# Fitting a nanobody to a DUF7352 protein

The surface this nanobody covers is made of strands and loops, with hydrophobic side chains lying among charged ones. It belongs to a DUF7352 domain-containing protein from Bacteroidota.

Target sequence: MNTIHKFILPMKEESTITMPFGARIIKGENQEGFVAIWAIINTAAPSVDRHFRLYKTGQEIKETPEKLVFIGRADIHVGMDIGMHIFELI

Starting nanobody: QVQLQESGGGLVQAGSSLRLACAATGSTSNILRMGWYRQAPGKQRGMVAIILDDGSTYYADSVKGRFTISRDNAKNTVYLQMNSLKPEDTATYYCHAVKLIYSPGESDLKKYWGQGTQVTVSS

Backbone model:
């Protein structure tokens, strides 16, 4: 069955998230001071690891930019706003 | 399940210092944020200080320069060092934690609160 699921990213530059194979990421947004991503998933698909990068404005990007797929930008609310840029590493 | 236990509250004179501690017990893996909130009678609970899993800290404007949050990862404990206390700091102080929860093919956040510890600052 195809549906939309949510995945929380830890507040750190690099993270690996287990997701259903073939998940199609559709949005990234603030939830409770963390980045949440939503994806169209198939509930019968096997799990795979996907790799993400979070960068603040002005932060050095050590990855080759061509390997980064932009997901979105979110203002992360932790008592102040932090502009966070959300990428998947391919 | 996470349990949060505060300690270190009390009655002190203005200008004094206190150190609050909050120990997290139970299923403490994947706690991504801990912090302190406070509530005075007739007021809403407000953020005082938080510390994130990357070590970043954030403070309410009213406590900047006077309060310091720190974490001892080995003990799953966060501390709030409160210096130069004012009568306006009088409140119940609550420990707060946010944990990452996994379900099949998704994840979410779960919030936990301590029971609170009273801090009273007399003039």
């Amino acid at each position: 069955m195809n549906t939309i699921h949510k995945f929380i990213l830890p507040m750190k530059e690099e993270s690996t998230i287990t997701m259903p194979f073939g998940a199609r990421i559709i949005k990234g947004e603030n939830q409770e001071g963390f980045v949440a991503i939503w994806a169209i998933i198939n509930t019968a698909a096997p799990s795979v690891d996907r790799h993400f990068r979070l960068y603040k404005t002005g932060q050095e990007i050590k990855e080759t930019p061509e390997k980064l797929v932009f997901i979105g930008r979110a203002d992360i609310h932790v008592g102040m706003d932090i502009g966070m840029h959300i990428f998947e590493l391919i | 399940q996470v349990q949060l236990q505060e300690s270190g509250g009390g009655l002190v004179q203005a200008g004094s210092s206190l150190r609050l501690a909050c120990a997290a017990t139970g299923s403490t893996s994947n706690i991504l944020r801990m912090g302190w909130y406070r509530q005075a009678p007739g007021k809403q609970r407000g953020m005082v200080a938080i510390i994130l899993d990357d070590g970043s800290t954030y403070y309410a404007d009213s406590v900047k320069g006077r309060f310091t949050i720190s974490r001892d990862n080995a003990k799953n404990t966060v501390y709030l060092q409160m210096n130069s206390l004012k009568p306006e700091d009088t409140a119940t102080y609550y420990c707060h934690a946010v944990k990452l929860i996994y379900s099949p093919g998704e994840s979410d956040l779960k919030k936990y609160w301590g029971q609170g510890t009273q801090v009273t600052v007399s003039s």

Every structure and binding outcome here is computed rather than measured. Each variant is compared with its parent, the best design so far. Numbering runs sequentially along each chain, and residues belong to the binder unless marked as the target's.

## 1. D54N and E106Y

Asp54 in CDR2 grazes target Met11, and Glu106 in CDR3 rests on target His5. Is this variant a stronger or weaker predicted binder than the parent?

Prediction: Weaker. Both contacts persist, while Asp108 loses its hydrogen bond to target Gln31. The cause of the decline is unclear.

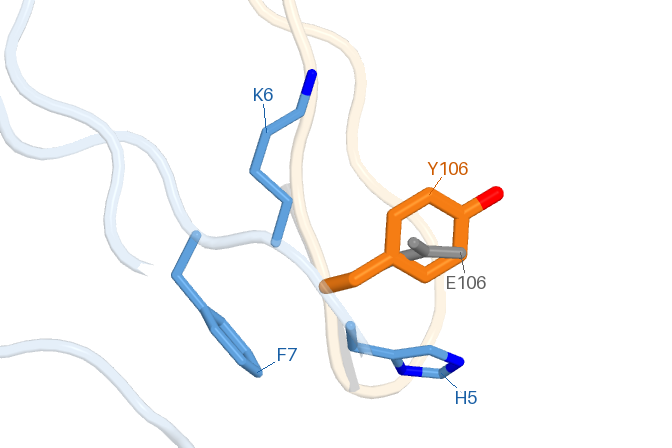
E106Y beside target His5, Lys6 and Phe7, with the old side chain gray, the new one orange and target residues blue. In every panel, a dashed line is a polar contact in that particular model; the discussion ignores those that don't recur across predictions.

## 2. D54V and L109F

Asp54 lies near target Met11, and Leu109 in CDR3 sits against target Ile8 and Phe34. Do these substitutions help or harm modelled binding?

Prediction: They harm it. No reliable pose emerges, though phenylalanine may be too bulky for the leucine's site.

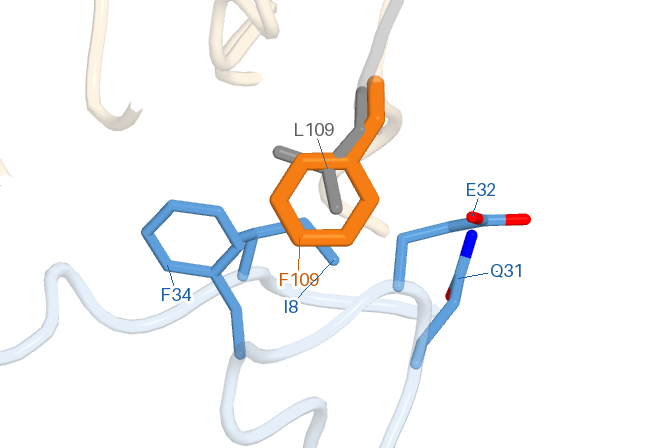
L109F laid onto the parent's pose, near target Ile8 and Phe34.

## 3. D54E and Y58I

Asp54 skims target Met11, while Tyr58 in CDR2 covers target Val78, Met80 and Ile82. Is this variant predicted to bind more strongly?

Prediction: No, it appears comparable, and the parent stays. Ile58 reaches only target Val78, and Leu52 leaves target Met11, suggesting that this region tolerates less packing.

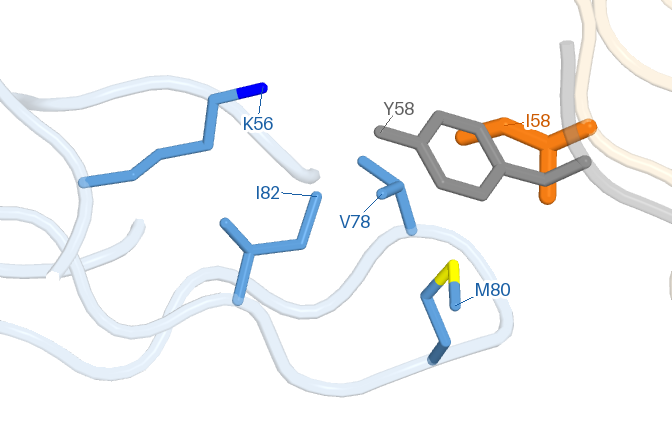
Y58I beside target Val78, Met80 and Ile82.

## 4. I50F and S107V

Ile50 in CDR2 touches target Val78, and Ser107 in CDR3 hydrogen-bonds to the backbone of target Lys6 and Ile8. How does modelled recognition change?

Prediction: It worsens sharply, leaving the pose uncertain. Crowding by phenylalanine or loss of the serine hydroxyl could be responsible.

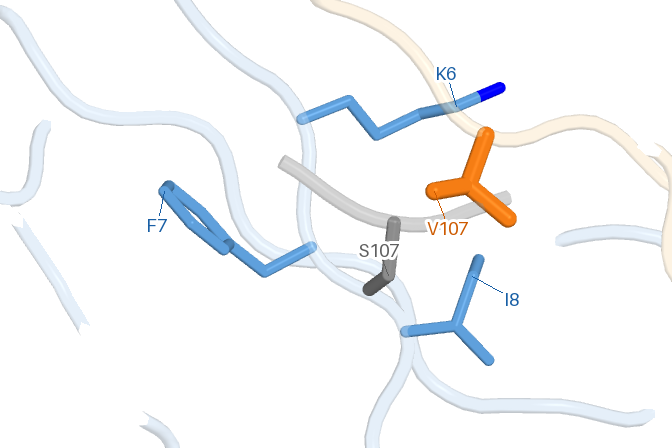
S107V beside target Lys6, Phe7 and Ile8.

## 5. R33N and Y58F

Arg33 in CDR1 hydrogen-bonds to the backbone of target Glu32 and leans on target Phe34. Tyr58 covers the patch around target Met80. Is predicted binding unchanged?

Prediction: No, it falls steeply, with no dependable pose. Since position 58 tolerates isoleucine, losing the arginine's long reach is the likelier cause.

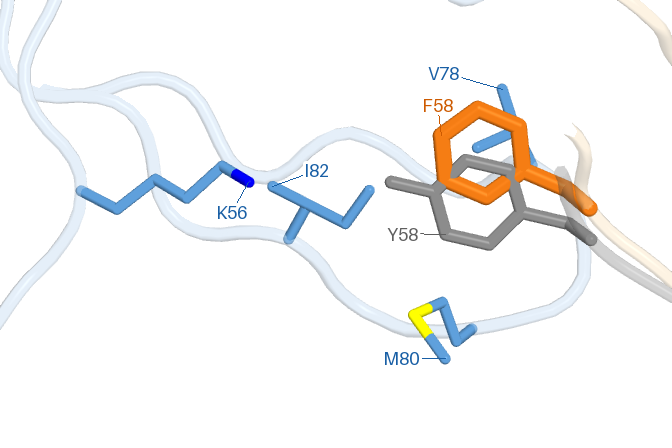
Y58F beside target Val78, Met80 and Ile82.

## 6. L100V and E106T

In CDR3, Leu100 meets target Ile8 and Glu106 meets target His5. Is predicted binding stronger or weaker?

Prediction: About on par, so the parent remains. Val100 still reaches target Ile8, but Thr106 only brushes target Lys6. Gains elsewhere, including framework Met47 against target Met80, may offset the lost packing.

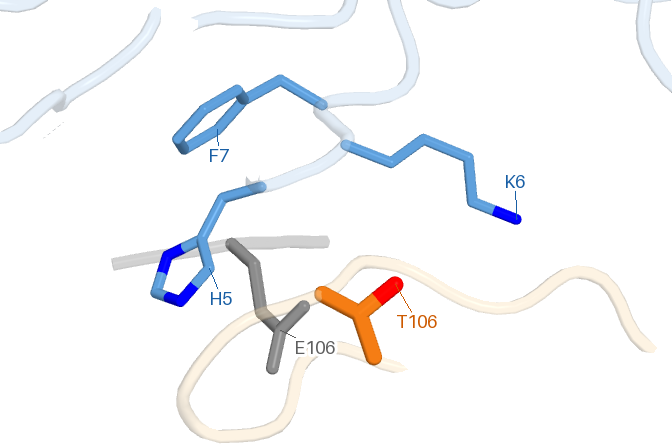
E106T beside target His5, Lys6 and Phe7.

## 7. D108T and L109Y

Asp108 in CDR3 forms a salt bridge with target Lys6 and a hydrogen bond with target Gln31. Leu109 contacts target Ile8 and Phe34. Does this pair help or harm computed binding?

Prediction: It harms it. The pose is unresolved, but an aromatic ring at 109 may again fit poorly.

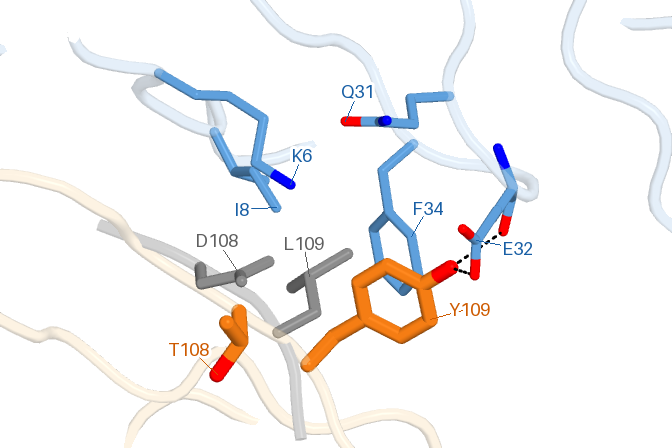
L109Y and D108T near target Lys6, Ile8, Gln31 and Phe34.

## 8. L32W and Y58L

Leu32 in CDR1 rests on target Phe34, and Tyr58 on the patch around target Met80. Is tighter binding expected?

Prediction: No, it appears far weaker. The nanobody cannot be placed reliably, so crowding by tryptophan is only a possibility.

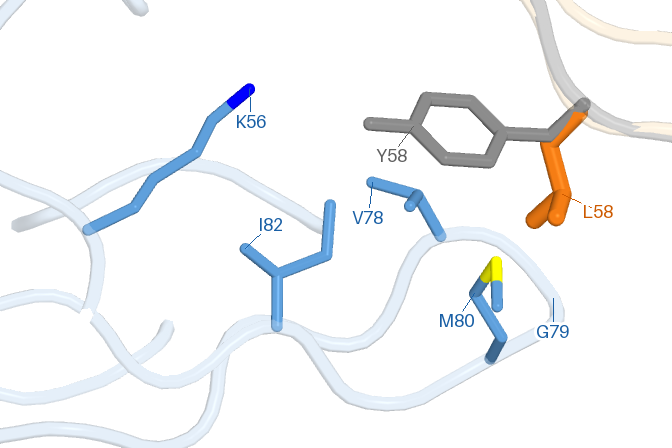
Y58L laid onto the parent's pose, near target Val78, Met80 and Ile82.

## 9. D53L and S107M

Asp53 in CDR2 grazes target Pro10 and Met11, while Ser107 bonds to the backbone of target Lys6 and Ile8. What happens to modelled recognition?

Prediction: It is essentially unchanged, and the parent stays. Leu53 meets target Pro10. Met107 keeps the backbone bond to target Lys6 and contacts target Phe7, Ile8 and Ile17, perhaps compensating for the lost hydrogen bond to target Ile8.

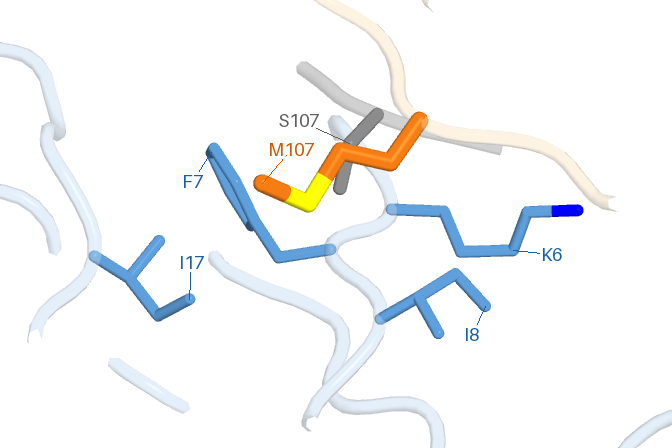
S107M beside target Lys6, Phe7, Ile8 and Ile17.

## 10. D53R and L100F

Asp53 lies near target Pro10 and Met11, and Leu100 touches target Ile8. Does predicted binding hold steady?

Prediction: No, it drops greatly, and no trustworthy pose remains. Both positions accept modest aliphatic residues, so either larger side chain may be hard to accommodate.

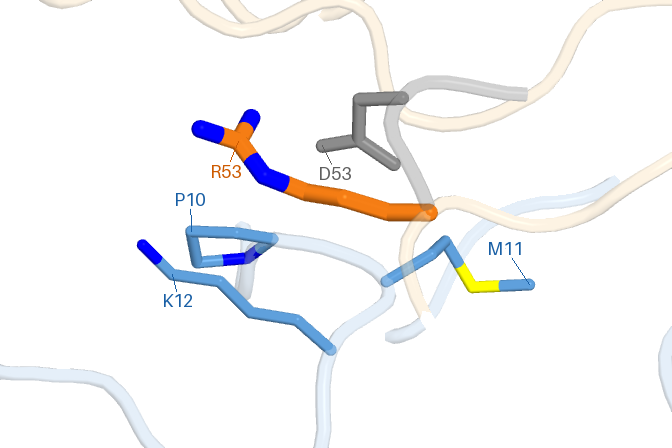
D53R beside target Pro10, Met11 and Lys12.

## 11. L32W and S56G

Leu32 contacts target Phe34, while Ser56 in CDR2 has no consistent partner. Is this a stronger or weaker predicted binder?

Prediction: Weaker. Trp32 spreads across target Ile8, Leu9, Pro10 and Phe34, but Arg33's hydrogen bond shifts from target Glu32 to Gly33, and Leu52 leaves target Met11. Both Trp32 variants decline, suggesting that its bulk disturbs the surrounding fit.

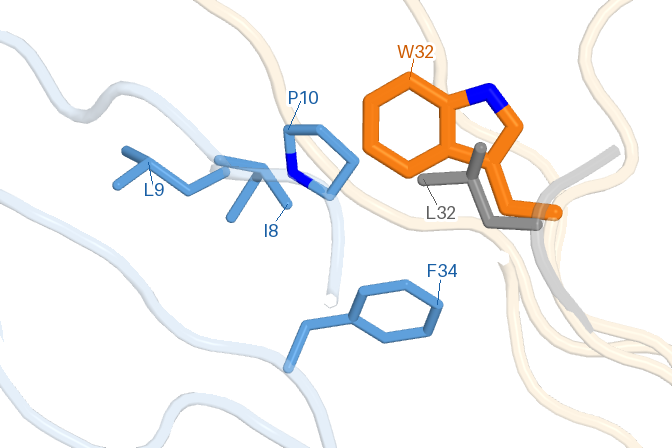
L32W beside target Ile8, Leu9, Pro10 and Phe34.

## 12. P104G and E106Q

Pro104 in CDR3 brushes target His5, which Glu106 lies against. Do the substitutions help or harm modelled binding?

Prediction: They help, and this variant becomes the parent. Gln106 retains the packing and adds a hydrogen bond to the backbone of target Lys6, although Gly105 loses its bond to target His5. A flexible Gly104 may let the loop settle along this strand, but the two effects are not separated.

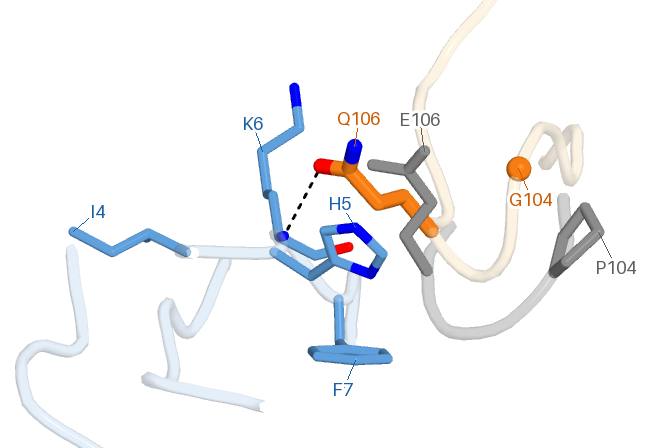
E106Q and P104G beside target Ile4, His5, Lys6 and Phe7.

## 13. Y58Q and G104E

Tyr58 now hydrogen-bonds to target Lys56 and touches target Met80 and Ile82. Gly104 skims target His5. Is stronger binding predicted?

Prediction: No, it appears similar, and neither substitution is kept. Gln58 meets target Val78, while Glu104 remains peripheral. The ring at 58 again seems dispensable.

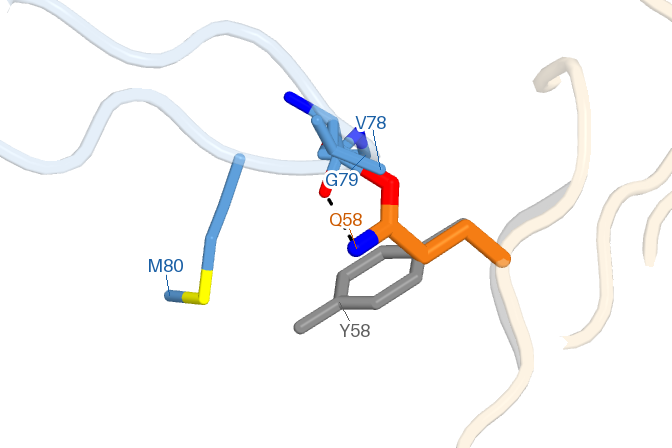
Y58Q near target Val78, Gly79 and Met80, with the parent laid onto the variant's pose.

## 14. S56Y and L109R

Ser56 just reaches target Lys56, and Leu109 sits against target Ile8 and Phe34. How does computed recognition respond?

Prediction: It worsens. Tyr56 adds little contact. Arg109 gains a salt bridge to target Glu32, but leaves target Ile8 and approaches the positive target Lys6. Repulsion and lost hydrophobic packing may outweigh the gain.

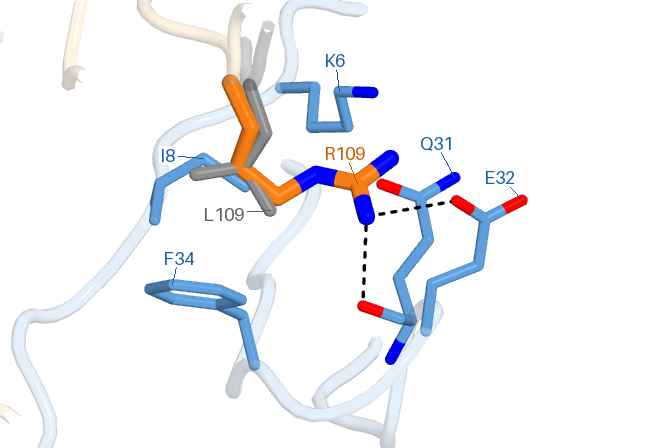
L109R beside target Lys6, Ile8, Glu32 and Phe34.

## 15. G105T and L109D

Gly105 in CDR3 grazes target His5 and Phe7, while Leu109 spans target Ile8 and Phe34. Is predicted binding unchanged?

Prediction: No, it goes down. Thr105 reaches target Pro20, and Asp109 keeps only target Phe34. A short, charged side chain probably suits this hydrophobic site poorly.

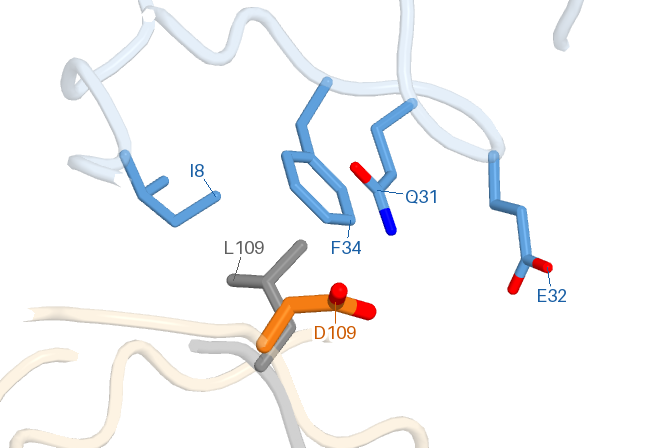
L109D beside target Ile8, Glu32 and Phe34.

## 16. K99S and D108S

Lys99 in CDR3 has no stable target contact, whereas Asp108 pairs with target Lys6 and Gln31. Is modelled binding stronger or weaker?

Prediction: Stronger, and both substitutions carry forward. Ser99 stays unengaged, Ser108 only brushes target Lys6 and Ile8, and Leu52 regains target Met11. The salt bridge appears unnecessary, but the contacts do not clearly explain the improvement.

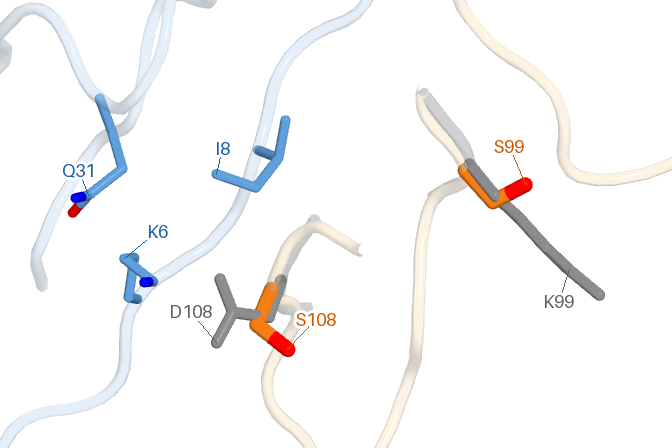
D108S and K99S with target Lys6, Ile8 and Gln31.

## 17. S99K and G104P

Ser99 lacks a regular partner, and Gly104 lies near target His5. Does restoring the starting residues help or harm predicted binding?

Prediction: It harms it. Neither position gains contacts, and Gln106 loses its bond to the backbone of target Lys6. Proline may restrict the loop, though Lys99 could also contribute.

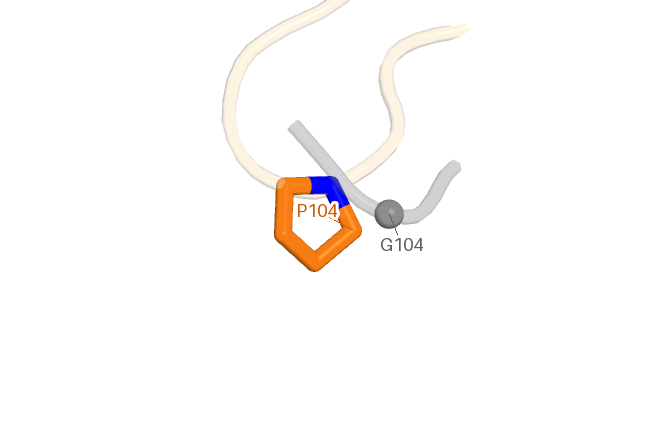
G104P, with no target residue close enough to draw.

## 18. L52F and K111S

Leu52 in CDR2 touches target Met11, and Lys111 in CDR3 rests against target Glu32. Is this variant predicted to bind more strongly?

Prediction: Yes, it appears to, and both substitutions are kept. Phe52 spans target Met11 and Phe34, while Ser111 makes no lasting contact. The ring plausibly fills hydrophobic space, although its effect is not isolated.

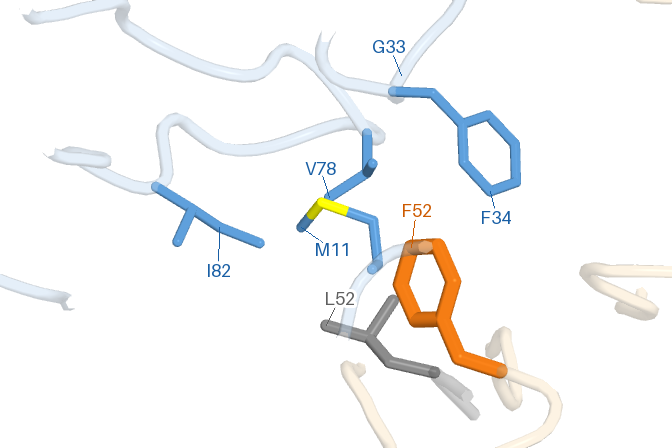
L52F beside target Met11, Phe34, Val78 and Ile82.

## What this target wants from a binder

The best design is variant 18, carrying L52F, K99S, P104G, E106Q, D108S and K111S. Its predicted binding is far better than the starting nanobody's, with moderate confidence in the modelled interface.

Final nanobody: QVQLQESGGGLVQAGSSLRLACAATGSTSNILRMGWYRQAPGKQRGMVAIIFDDGSTYYADSVKGRFTISRDNAKNTVYLQMNSLKPEDTATYYCHAVSLIYSGGQSSLKSYWGQGTQVTVSS

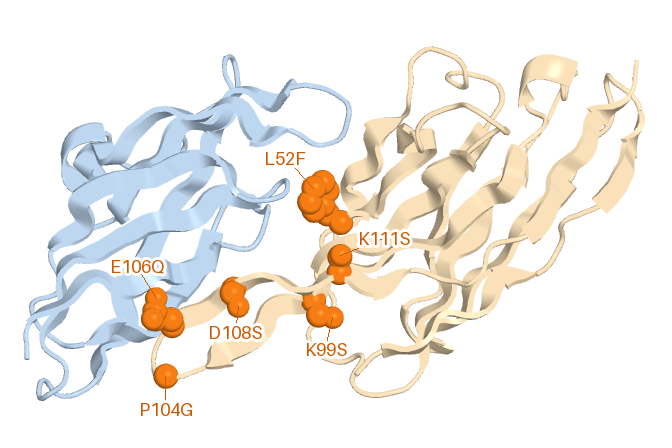
The final complex, with the target pale blue, the binder pale orange and side chains that differ from the start as orange spheres.

The predictions favor hydrophobic cover over target Ile8, Met11 and Phe34, supplied by aliphatic residues at binder positions 32, 98, 100 and 109, phenylalanine at 52 and the long side chain of Arg33. Met47, Ile50 and Tyr58 cover the patch from target Val78 to Ile82, where position 58 appears adaptable.

Along the target strand from His5 to Ile8, they favor Gln106 and Ser107 hydrogen-bonding to the backbone, accompanied by glycine at 104 and serines at 99, 108 and 111. Salt bridges to target Lys6 and Glu32 appear optional.

They disfavor aromatic or charged residues at 109, bulky replacements at 32, 50, 53 and 100, and loss of Arg33. Because the substitutions come in pairs, each of these single-position preferences remains an inference.